# Fitting a helical minibinder to the strands of a DUF3224 protein

An exposed face of β-strands poses an awkward chemical problem. Its valines and phenylalanines offer nonpolar surface to bury, but the lysines and acidic residues beside them must stay in water or find polar partners. A binder has to satisfy both kinds of residue with side chains whose positions are largely fixed by its own fold. The target here, a DUF3224 domain-containing protein from Pseudomonadota (or possibly one domain of it), presents such a site to a 68-residue minibinder.

Target sequence: MRMSCASYFLLAALSLPATALAGEQVLEFKLVTKPIDVKVTEVANVEGQTVMSGKMFGVAFFKDGRVAVKDFVNSSDLLKGSGPMFGYSTYTFEDGSSITARYTGAVKDGKAKGEYTILSGTGTYANATGTGGFESVQSGFKGAGLYDGRFIVKTP

Starting binder sequence: MDFDYDLEDPEEREKYKEAFKEYLKKELNLSEEKIKLVIRAFEALFKNTPPSPEDISEVAIAMAYYLK

Structure prediction before any mutation:
Amino acid sequence: MRMSCASYFLLAALSLPATALAGEQVLEFKLVTKPIDVKVTEVANVEGQTVMSGKMFGVAFFKDGRVAVKDFVNSSDLLKGSGPMFGYSTYTFEDGSSITARYTGAVKDGKAKGEYTILSGTGTYANATGTGGFESVQSGFKGAGLYDGRFIVKTP
Amino acid sequence: MDFDYDLEDPEEREKYKEAFKEYLKKELNLSEEKIKLVIRAFEALFKNTPPSPEDISEVAIAMAYYLK
């Protein structure tokens, strides 16, 4: 007995997304970044150790269809390309609303992963708090970083 | 694709956008919906953080691959 693809497809399409608590939103996005002005300093007496800090920019494509520009500063402390990092990011949406978050994380073998703490927001995100995270995606583009990211945003 | 445009000039910027749309469609086979999304990103970048034309183009191409 063959079941029609239409019948099976309708049953599968009833799954619902996870819902946030009241006043809470889950924002998922794809992010591309590039450096603007960074300085990498080698540590003279520790082979392979570098300290980096600087300004970077990016664009985020949110799952809800919105676009945001990311402006951020990053610092990292890498031994042979691995180690801790932190920074501050502001995501500004096309309507001018913004989310500002601090992140902490690490790089290991060219892969970055981190966590956001939302510090503030403007417009739609006025007085926002919350958390988030990001994880690098492998790419072939030199000087460009690709990431999957999310925020769990609480607005009053 | 050749990105030798003066993006500070509004007329040149529009020419770049049209050329880039054709590149995204023909070379990367990106859907019209995703092309519009990449162009919105280009506009947002230029309004907030005007990086070099090379940086904008490289980010836009990376976005196109990531959005496929």
């Amino acid at each position: 007995m063959r079941m029609s693809c239409a019948s099976y497809f309708l049953l599968a399409a009833l799954s619902l997304p996870a819902t946030a608590l009241a006043g809470e939103q889950v924002l998922e996005f794809k992010l591309v970044t590039k450096p603007i002005d960074v300085k990498v300093t080698e540590v003279a007496n520790v082979e392979g150790q570098t300290v980096m800090s600087g300004k970077m920019f990016g664009v985020a494509f949110f799952k809800d269809g919105r676009v945001a520009v990311k402006d951020f500063v990053n610092s990292s402390d890498l031994l042979k390309g691995s180690g801790p990092m932190f920074g501050y990011s502001t995501y500004t949406f096309e309507d001018g609303s913004s989310i500002t978050a601090r992140y902490t994380g690490a790089v290991k073998d060219g892969k970055a992963k981190g966590e956001y703490t939302i510090l503030s927001g403007t417009g739609t995100y006025a007085n926002a708090t919350g958390t988030g995270g990001f994880e690098s995606v492998q790419s072939g583009f030199k000087g460009a970083g690709l990431y999957d990211g999310r925020f769990i945003v609480k607005t009053p | 694709m050749d990105f030798d445009y003066d993006l500070e000039d509004p007329e040149e910027r529009e020419k770049y956008k049209e050329a880039f749309k054709e590149y995204l469609k023909k070379e990367l086979n990106l859907s019209e919906e995703k092309i519009k999304l990449v162009i919105r990103a280009f506009e947002a970048l230029f309004k907030n953080t005007p990086p070099s034309p090379e940086d904008i183009s490289e980010v836009a191409i990376a976005m196109a691959y990531y959005l496929k």

All structures and outcomes described here come from computational prediction, and none has been confirmed by experiment.

In the starting design, binder helices 2 and 3 lie against a nonpolar patch formed by target V32, F57, V59, F61, V67 and V69. Binder R40 makes a salt bridge with target E94, while binder D55 and E58 pair with target K34. Each mutant is built from and compared with the best design so far, called the reference, which is initially the starting design.

## 1. L37I, R40E and A41R

Binding-wise, the L37I/R40E/A41R mutant is predicted to be severely impaired. It has no reliable placement on the target, so only the old contacts can guide an explanation. Binder L37 rests on target F61 and V67, and binder A41 on target V59 and F61, where arginine may be too large and too polar. R40E also puts a negative charge where the binder had paired with target E94. The three effects cannot be separated here, and none of the mutations is kept.

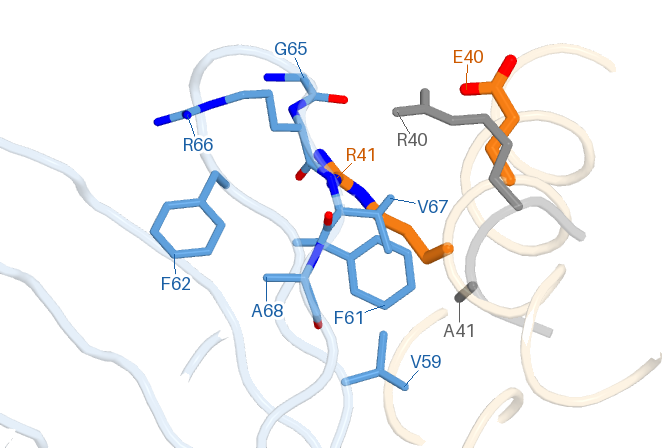
R40E and A41R laid onto the earlier design's pose near target V59, F61, G65 and V67, with old side chains in gray, new ones in orange and target residues in blue. In every panel, a dashed line is a polar contact in that particular model; some don't hold up in repeat predictions, and the text doesn't count them.

## 2. E58W

E58W likely makes the binder neither tighter nor looser than the reference. On helix 3, tryptophan gives up the glutamate's salt bridge with target K34 but still lies against that lysine. Packing by the ring may offset the lost charge pair. The reference keeps E58.

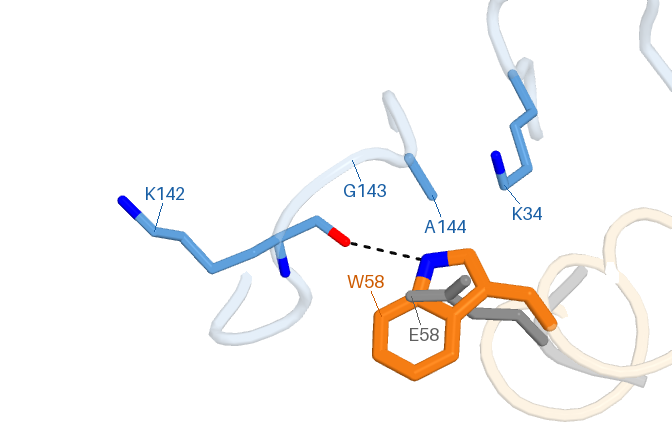
E58W beside target K34, K142, G143 and A144.

## 3. D55N

In terms of predicted binding, D55N leaves the binder on par with the reference. Asparagine, similar in size to aspartate, preserves this helix 3 position's contacts with target K34 and F57, but not the salt bridge to the lysine. That charge pair therefore seems dispensable, at least while binder E58 supplies another. The mutation is not carried forward.

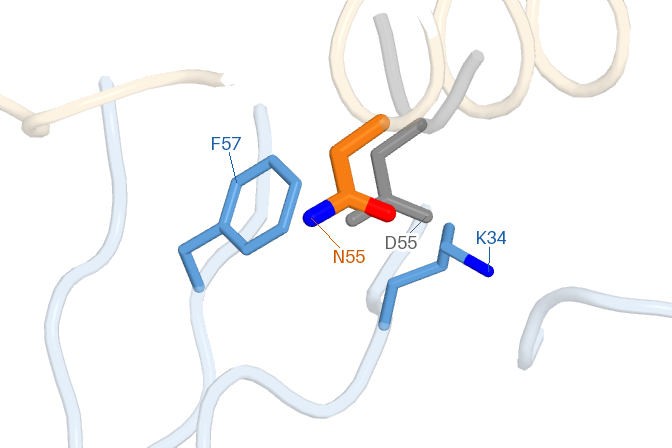
D55N with target K34 and F57.

## 4. Y65L

The modelled binding of the Y65L mutant is essentially unchanged. Leucine meets target F141 from helix 3 just as tyrosine does, while binder E58 gains contact with target G143 and binder A62 with target V32. An aromatic ring appears unnecessary at position 65, but the exchange offers no clear advantage and is set aside.

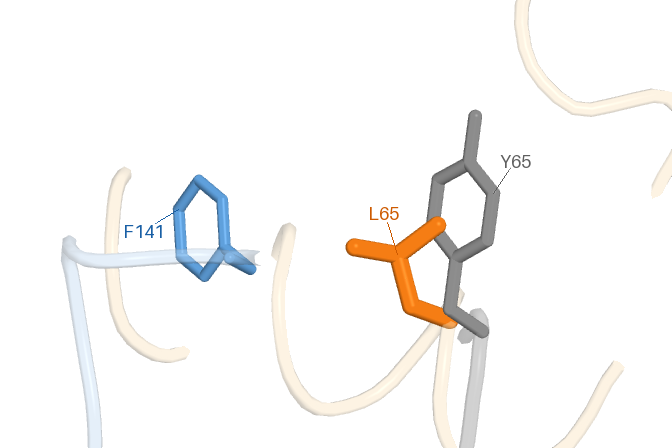
Y65L next to target F141.

## 5. A44Q

A44Q is expected to leave the binder about as tight as the reference. The helix 2 alanine only grazes target V67 and V69. Glutamine reaches target V69 and E94 and hydrogen-bonds to the backbone of target T92 and F93, while binder Y65 loses contact with target F141. The new bonds may merely repay the cost of taking a flexible amide out of water. A44 stays.

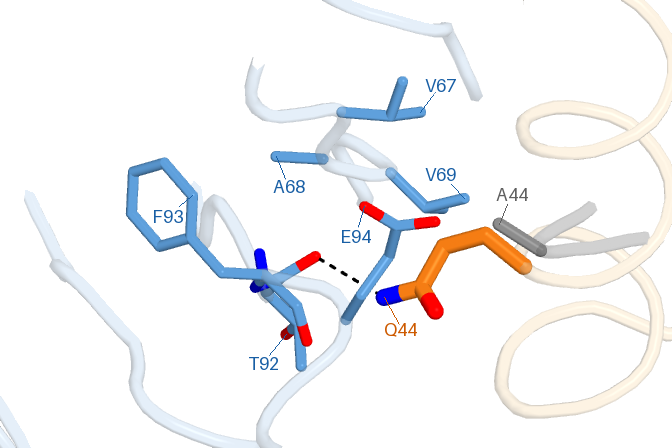
A44Q among target V67, V69, T92, F93 and E94.

## 6. E58Y, Y65H and L67V

In terms of predicted binding, E58Y, Y65H and L67V together make the binder superior to the reference. All three lie on helix 3. Y58 gives up the salt bridge but stays against target K34, adds contacts with target F141 and A144, and hydrogen-bonds to the backbone of target K142. Binder H65 and V67 retain their predecessors' partners, target F141 and F61 respectively. Elsewhere, binder P51 gains target I36, and binder M63 gains target L31 and A60.

A tyrosine that spans a strand and a loop of the target is a plausible source of the gain, although no mutant isolates it. All three mutations pass into the new reference.

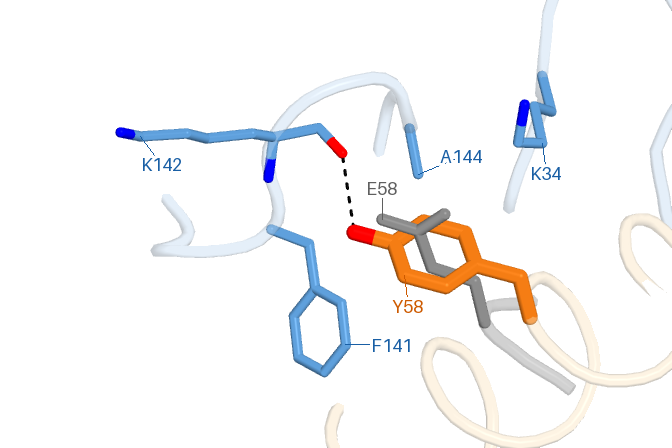
E58Y with target K34, F141, K142 and A144.

## 7. Y58E, M63F and H65A

Binding-wise, the Y58E/M63F/H65A mutant is predicted to be impaired. Glutamate restores the salt bridge with target K34 but surrenders the tyrosine's hold on the target loop. Binder F63 keeps target V32, V59 and F61 but loses L31 and A60, perhaps because a rigid ring follows the surface less closely than methionine. Binder A65 still touches target F141, while some helix 2 contacts with target F61 and V67 disappear. The loss cannot be assigned to one mutation, and the reference stands.

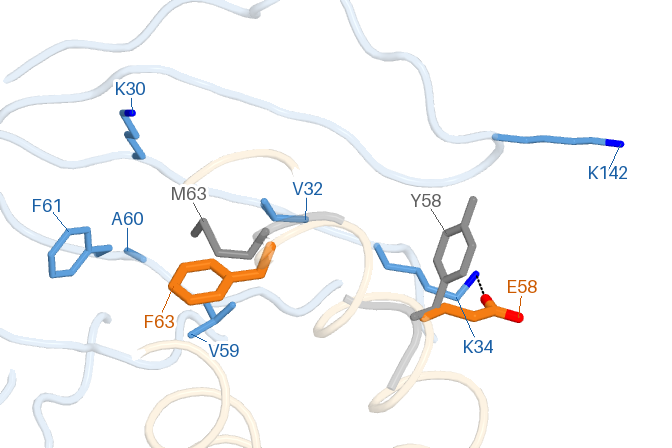
M63F and Y58E near target V32, K34, V59, F61 and K142.

## 8. A44V, D55Y and A62M

A44V, D55Y and A62M are expected to make the binder far looser than the reference. No dependable bound structure emerges. Each mutation enlarges a side chain: binder A44 near target V67 and V69, binder D55 against target K34 and F57, and binder A62 against target F141. Crowding is a reasonable inference, though its location is unknown. All three are discarded.

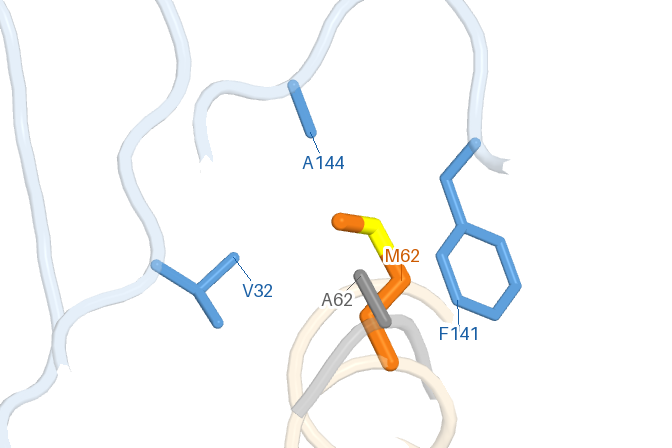
A62M with target V32, F141 and A144.

## 9. N48H, M63A and V67R

In computed binding, N48H, M63A and V67R leave the binder far inferior to the reference. On helix 2, H48 keeps target V69 and adds a hydrogen bond to target D71. On helix 3, however, neither A63 nor R67 holds a lasting contact, whereas binder M63 had covered target L31, V32, V59, A60 and F61, and binder V67 had touched target F61. The lost nonpolar packing probably outweighs the new hydrogen bond. The mutant is dropped.

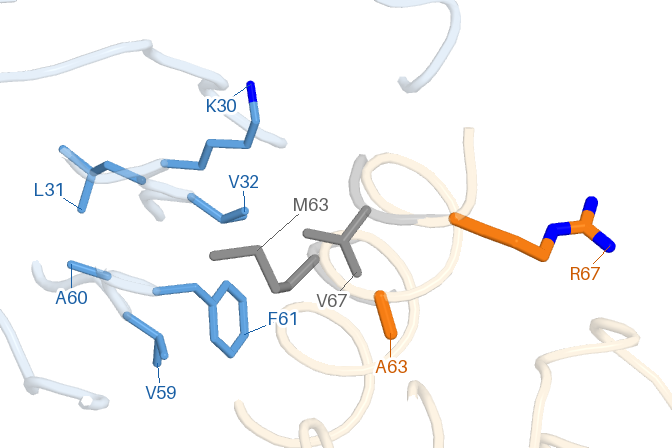
M63A and V67R near target L31, V32, V59, A60 and F61.

## 10. A44N, N48F and Y66I

The modelled binding of the A44N/N48F/Y66I mutant is impaired. Binder N44 only brushes the target, and binder F48 lies against target V69 and T92. On helix 3, Y66 had touched target K30, V137, L146 and Y147 and hydrogen-bonded to target D148 and the Y147 backbone. Isoleucine keeps target K30 and L146 and picks up L31, V32 and F61, but both bonds vanish. Their loss may contribute, as may shifted packing along helix 2. None of the mutations is retained.

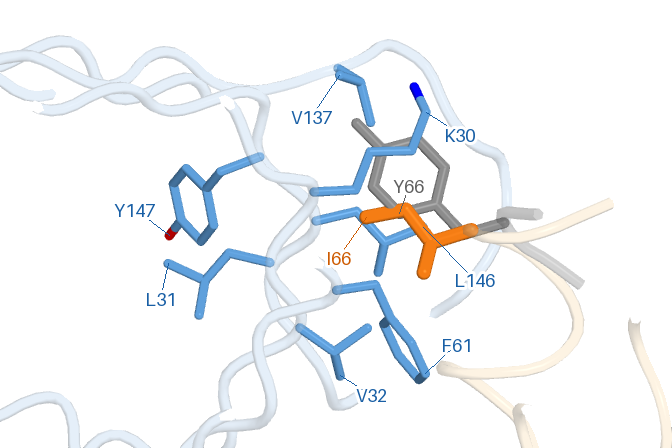
Y66I among target K30, V32, F61, V137, L146 and Y147.

## 11. L37V, Y66F and V67E

L37V, Y66F and V67E likely make the binder much looser than the reference. The complex cannot be modelled with confidence. Valine shortens binder residue 37 beside target F61, and glutamate at binder position 67 brings a charge toward the same ring. Y66F removes the hydroxyl available for bonding to target D148. Any of these could be harmful, and the reference is unchanged.

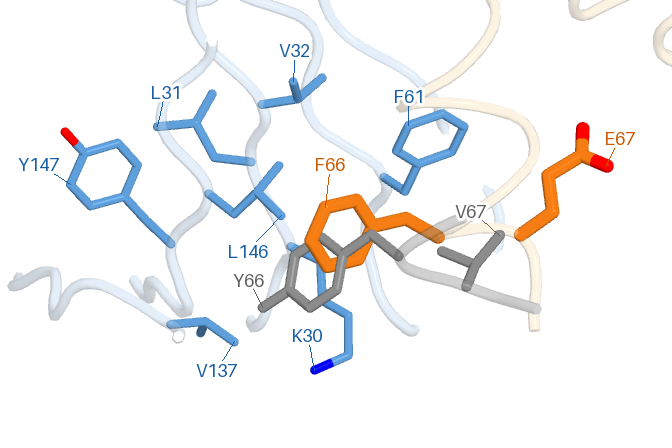
Y66F and V67E near target K30, F61, L146 and Y147.

## 12. A44L

In terms of predicted binding, A44L makes the binder inferior to the reference. Leucine presses against target V67, A68, V69 and E94, where alanine makes only glancing contact. Meanwhile binder V38, A41 and P51 lose target F61, V59 and I36 respectively. Because glutamine is tolerated here in the starting design, size alone is an unlikely explanation. The branched, nonpolar leucine may be harder to accommodate without shifting helix 2. Alanine is kept.

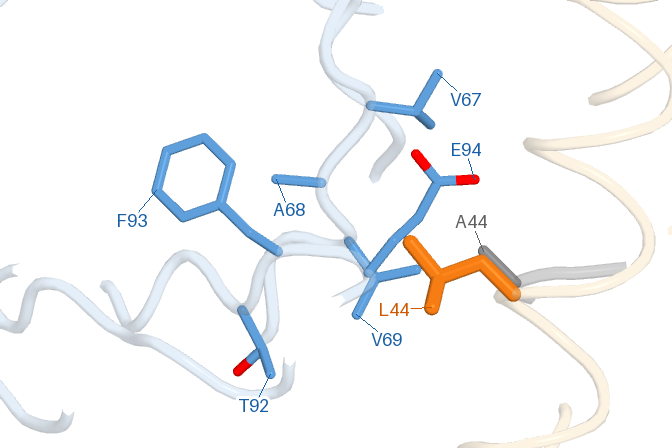
A44L with target V67, A68, V69 and E94.

## 13. R40K, Y58W and V59Q

Binding-wise, the R40K/Y58W/V59Q mutant is predicted to be greatly impaired. Its position on the target is uncertain. Lysine keeps the charge of binder R40 but may not reach both target E94 and the G65 backbone, and tryptophan may not reproduce the bond from binder Y58 to target K142. Binder V59, on helix 3, sits among target V32, K34, F57 and V59, a largely nonpolar setting that probably suits glutamine poorly. The causes remain entangled, and the mutant is set aside.

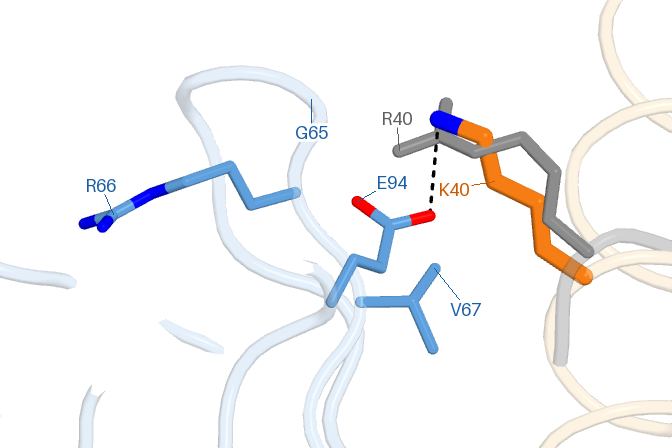
R40K near target G65, R66, V67 and E94.

## 14. I61F

I61F is expected to make the binder neither tighter nor looser than the reference. From this helix 3 position, both isoleucine and phenylalanine touch target F141. The larger ring finds no additional partner, which is consistent with the neutral result. The binder keeps I61.

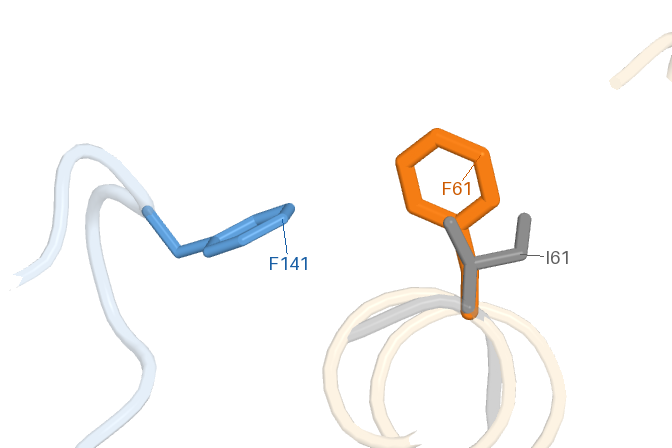
Binder mutation I61F beside target F141.

## 15. A41I

In computed binding, A41I leaves the binder far inferior to the reference. The helix 2 alanine sits against target V59 and F61, and with isoleucine no trustworthy pose is found. Since the replacement is also nonpolar, the likely difficulty is space: the helix seems to approach the strands too closely for a bulky, β-branched side chain. A41 is retained.

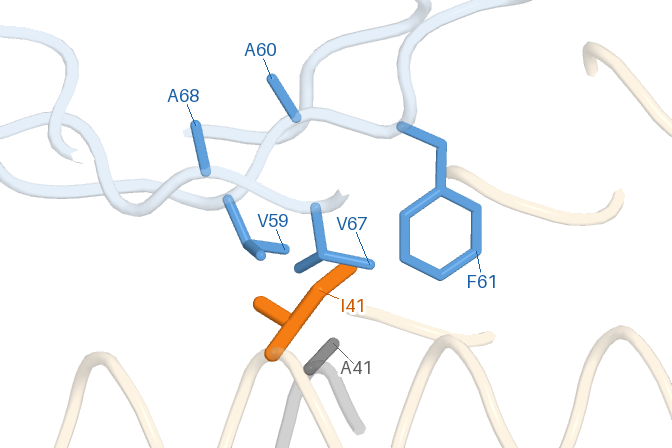
A41I laid onto the earlier design's pose near target V59, A60, F61 and V67.

## 16. P51V

The modelled binding of the P51V mutant is improved. In the loop between helices 2 and 3, valine touches target I36 and F57 just as proline does, and binder N48 loses contact with target V69. These contacts do not explain the gain, though removing the proline ring might let the loop settle more comfortably. P51V is carried into the new reference.

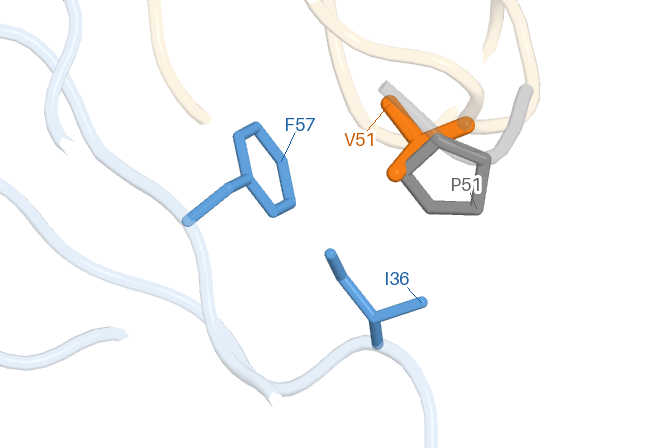
P51V with target I36 and F57.

## 17. L37I, A41L and Y58I

L37I, A41L and Y58I are predicted to make the binder much looser than the reference. Binder I37 still touches target F61, but binder V38 loses that ring, and binder L41 exchanges it for target V67 while keeping target V59. Binder I58 retains only target K34, and binder M63 gains target K30. Crowding at position 41 and release of the target loop are both plausible costs, but this mutant cannot apportion the loss among its mutations. It is discarded.

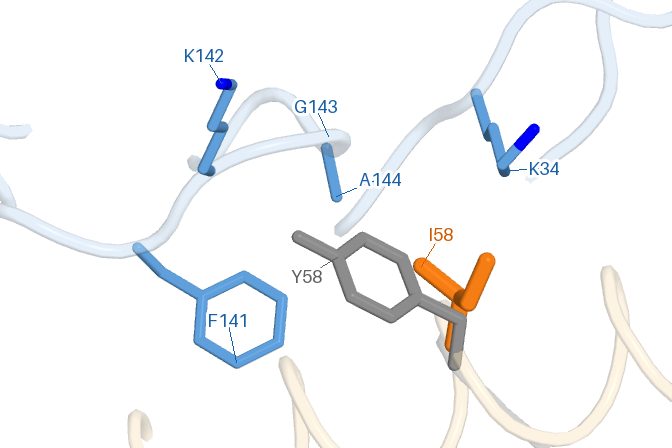
Y58I near target K34, F141, K142 and A144.

## 18. L37I

In terms of predicted binding, L37I alone makes the binder far inferior to the reference. Both isomers touch target F61, and the only contact lost is between binder V59 and target V59, which hardly accounts for so large an effect. Branching next to the backbone may disturb helix 2 or its seating. That inference also fits mutants 1, 11 and 17, which all carry a β-branched residue here, and it cautions against blaming their other mutations. L37 stays.

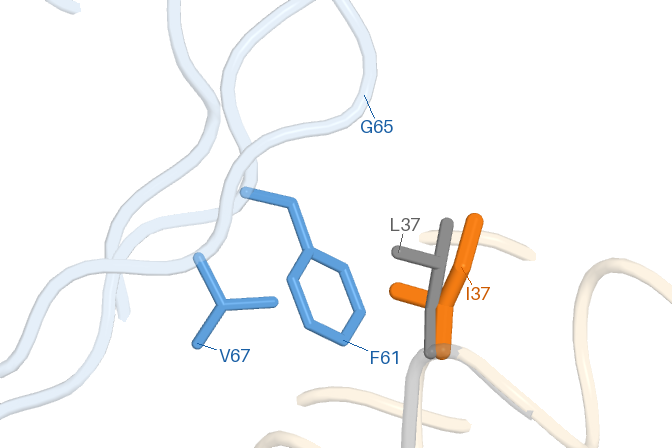
L37I with target F61, G65 and V67.

## 19. T49S, Y58I and Y66Q

Binding-wise, the T49S/Y58I/Y66Q mutant is predicted to be severely impaired. In the binder loop, T49 rests on target F57, whereas serine only skims target F57 and D71. Binder I58 again keeps target K34 but loses the target loop. Binder Q66 preserves contact with target K30 and L146 and the bond to the Y147 backbone, but loses target V137 and the bond to D148. Thinner contact at all three sites probably adds up, and the mutations are not adopted.

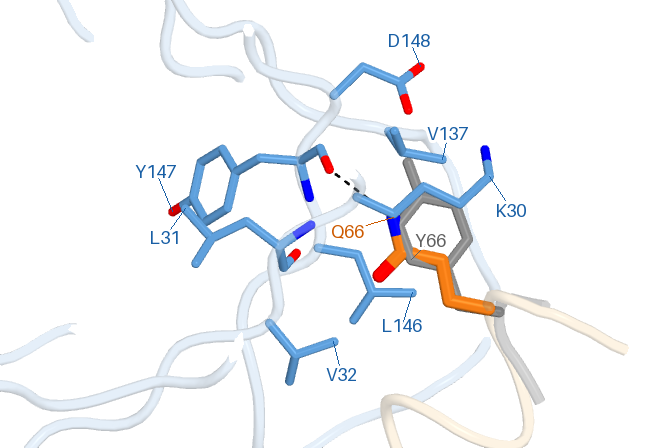
Y66Q among target K30, V137, L146, Y147 and D148.

## What the target asks of a binder

The best design overall carries P51V, E58Y, Y65H and L67V. It is predicted to bind far better than the starting design, and its interface is modelled with confidence.

Final binder sequence: MDFDYDLEDPEEREKYKEAFKEYLKKELNLSEEKIKLVIRAFEALFKNTPVSPEDISYVAIAMAHYVK

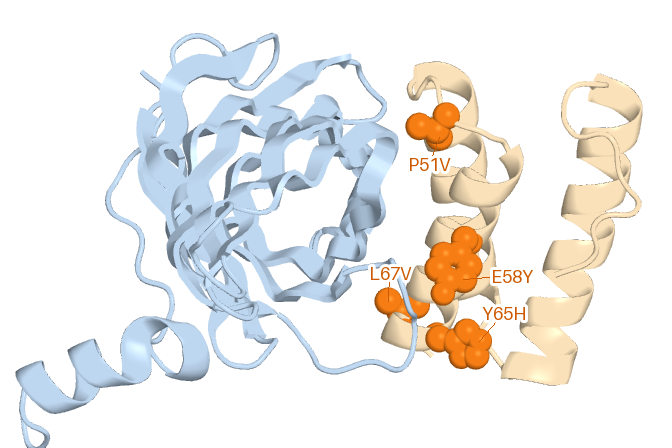
The whole final complex, with the target in pale blue, the binder in pale orange and the side chains that differ from the start as orange spheres.

The predictions favor a closely fitted nonpolar core over target V32, F57, V59 and F61. Binder L37, V38, A41 and L45 supply it from helix 2, T49 and V51 from the loop, and V59, M63 and V67 from helix 3. Single mutations give the clearest preferences: leucine over isoleucine at 37, a small alanine over isoleucine at 41, and valine over proline at 51.

Around this core, the favored designs combine packing with hydrogen bonding. Binder R40 engages target E94 and the G65 backbone, binder Y58 links target K34 to the loop around K142, and binder Y66 bonds to target Y147 and D148. Support for these choices, as for M63, comes from combined mutations and is less direct. Binder positions 55, 61 and 65 appear more forgiving, accepting asparagine, phenylalanine and leucine respectively, and either salt bridge to target K34 can be removed from the starting design with little predicted effect.

The predictions argue against β-branching at binder position 37, bulk at 41 and leucine at 44, and more tentatively against shrinking M63 or placing polar or charged side chains at 59 and 67. They favor preserving the fit of both helices against the strands over simply adding contacts.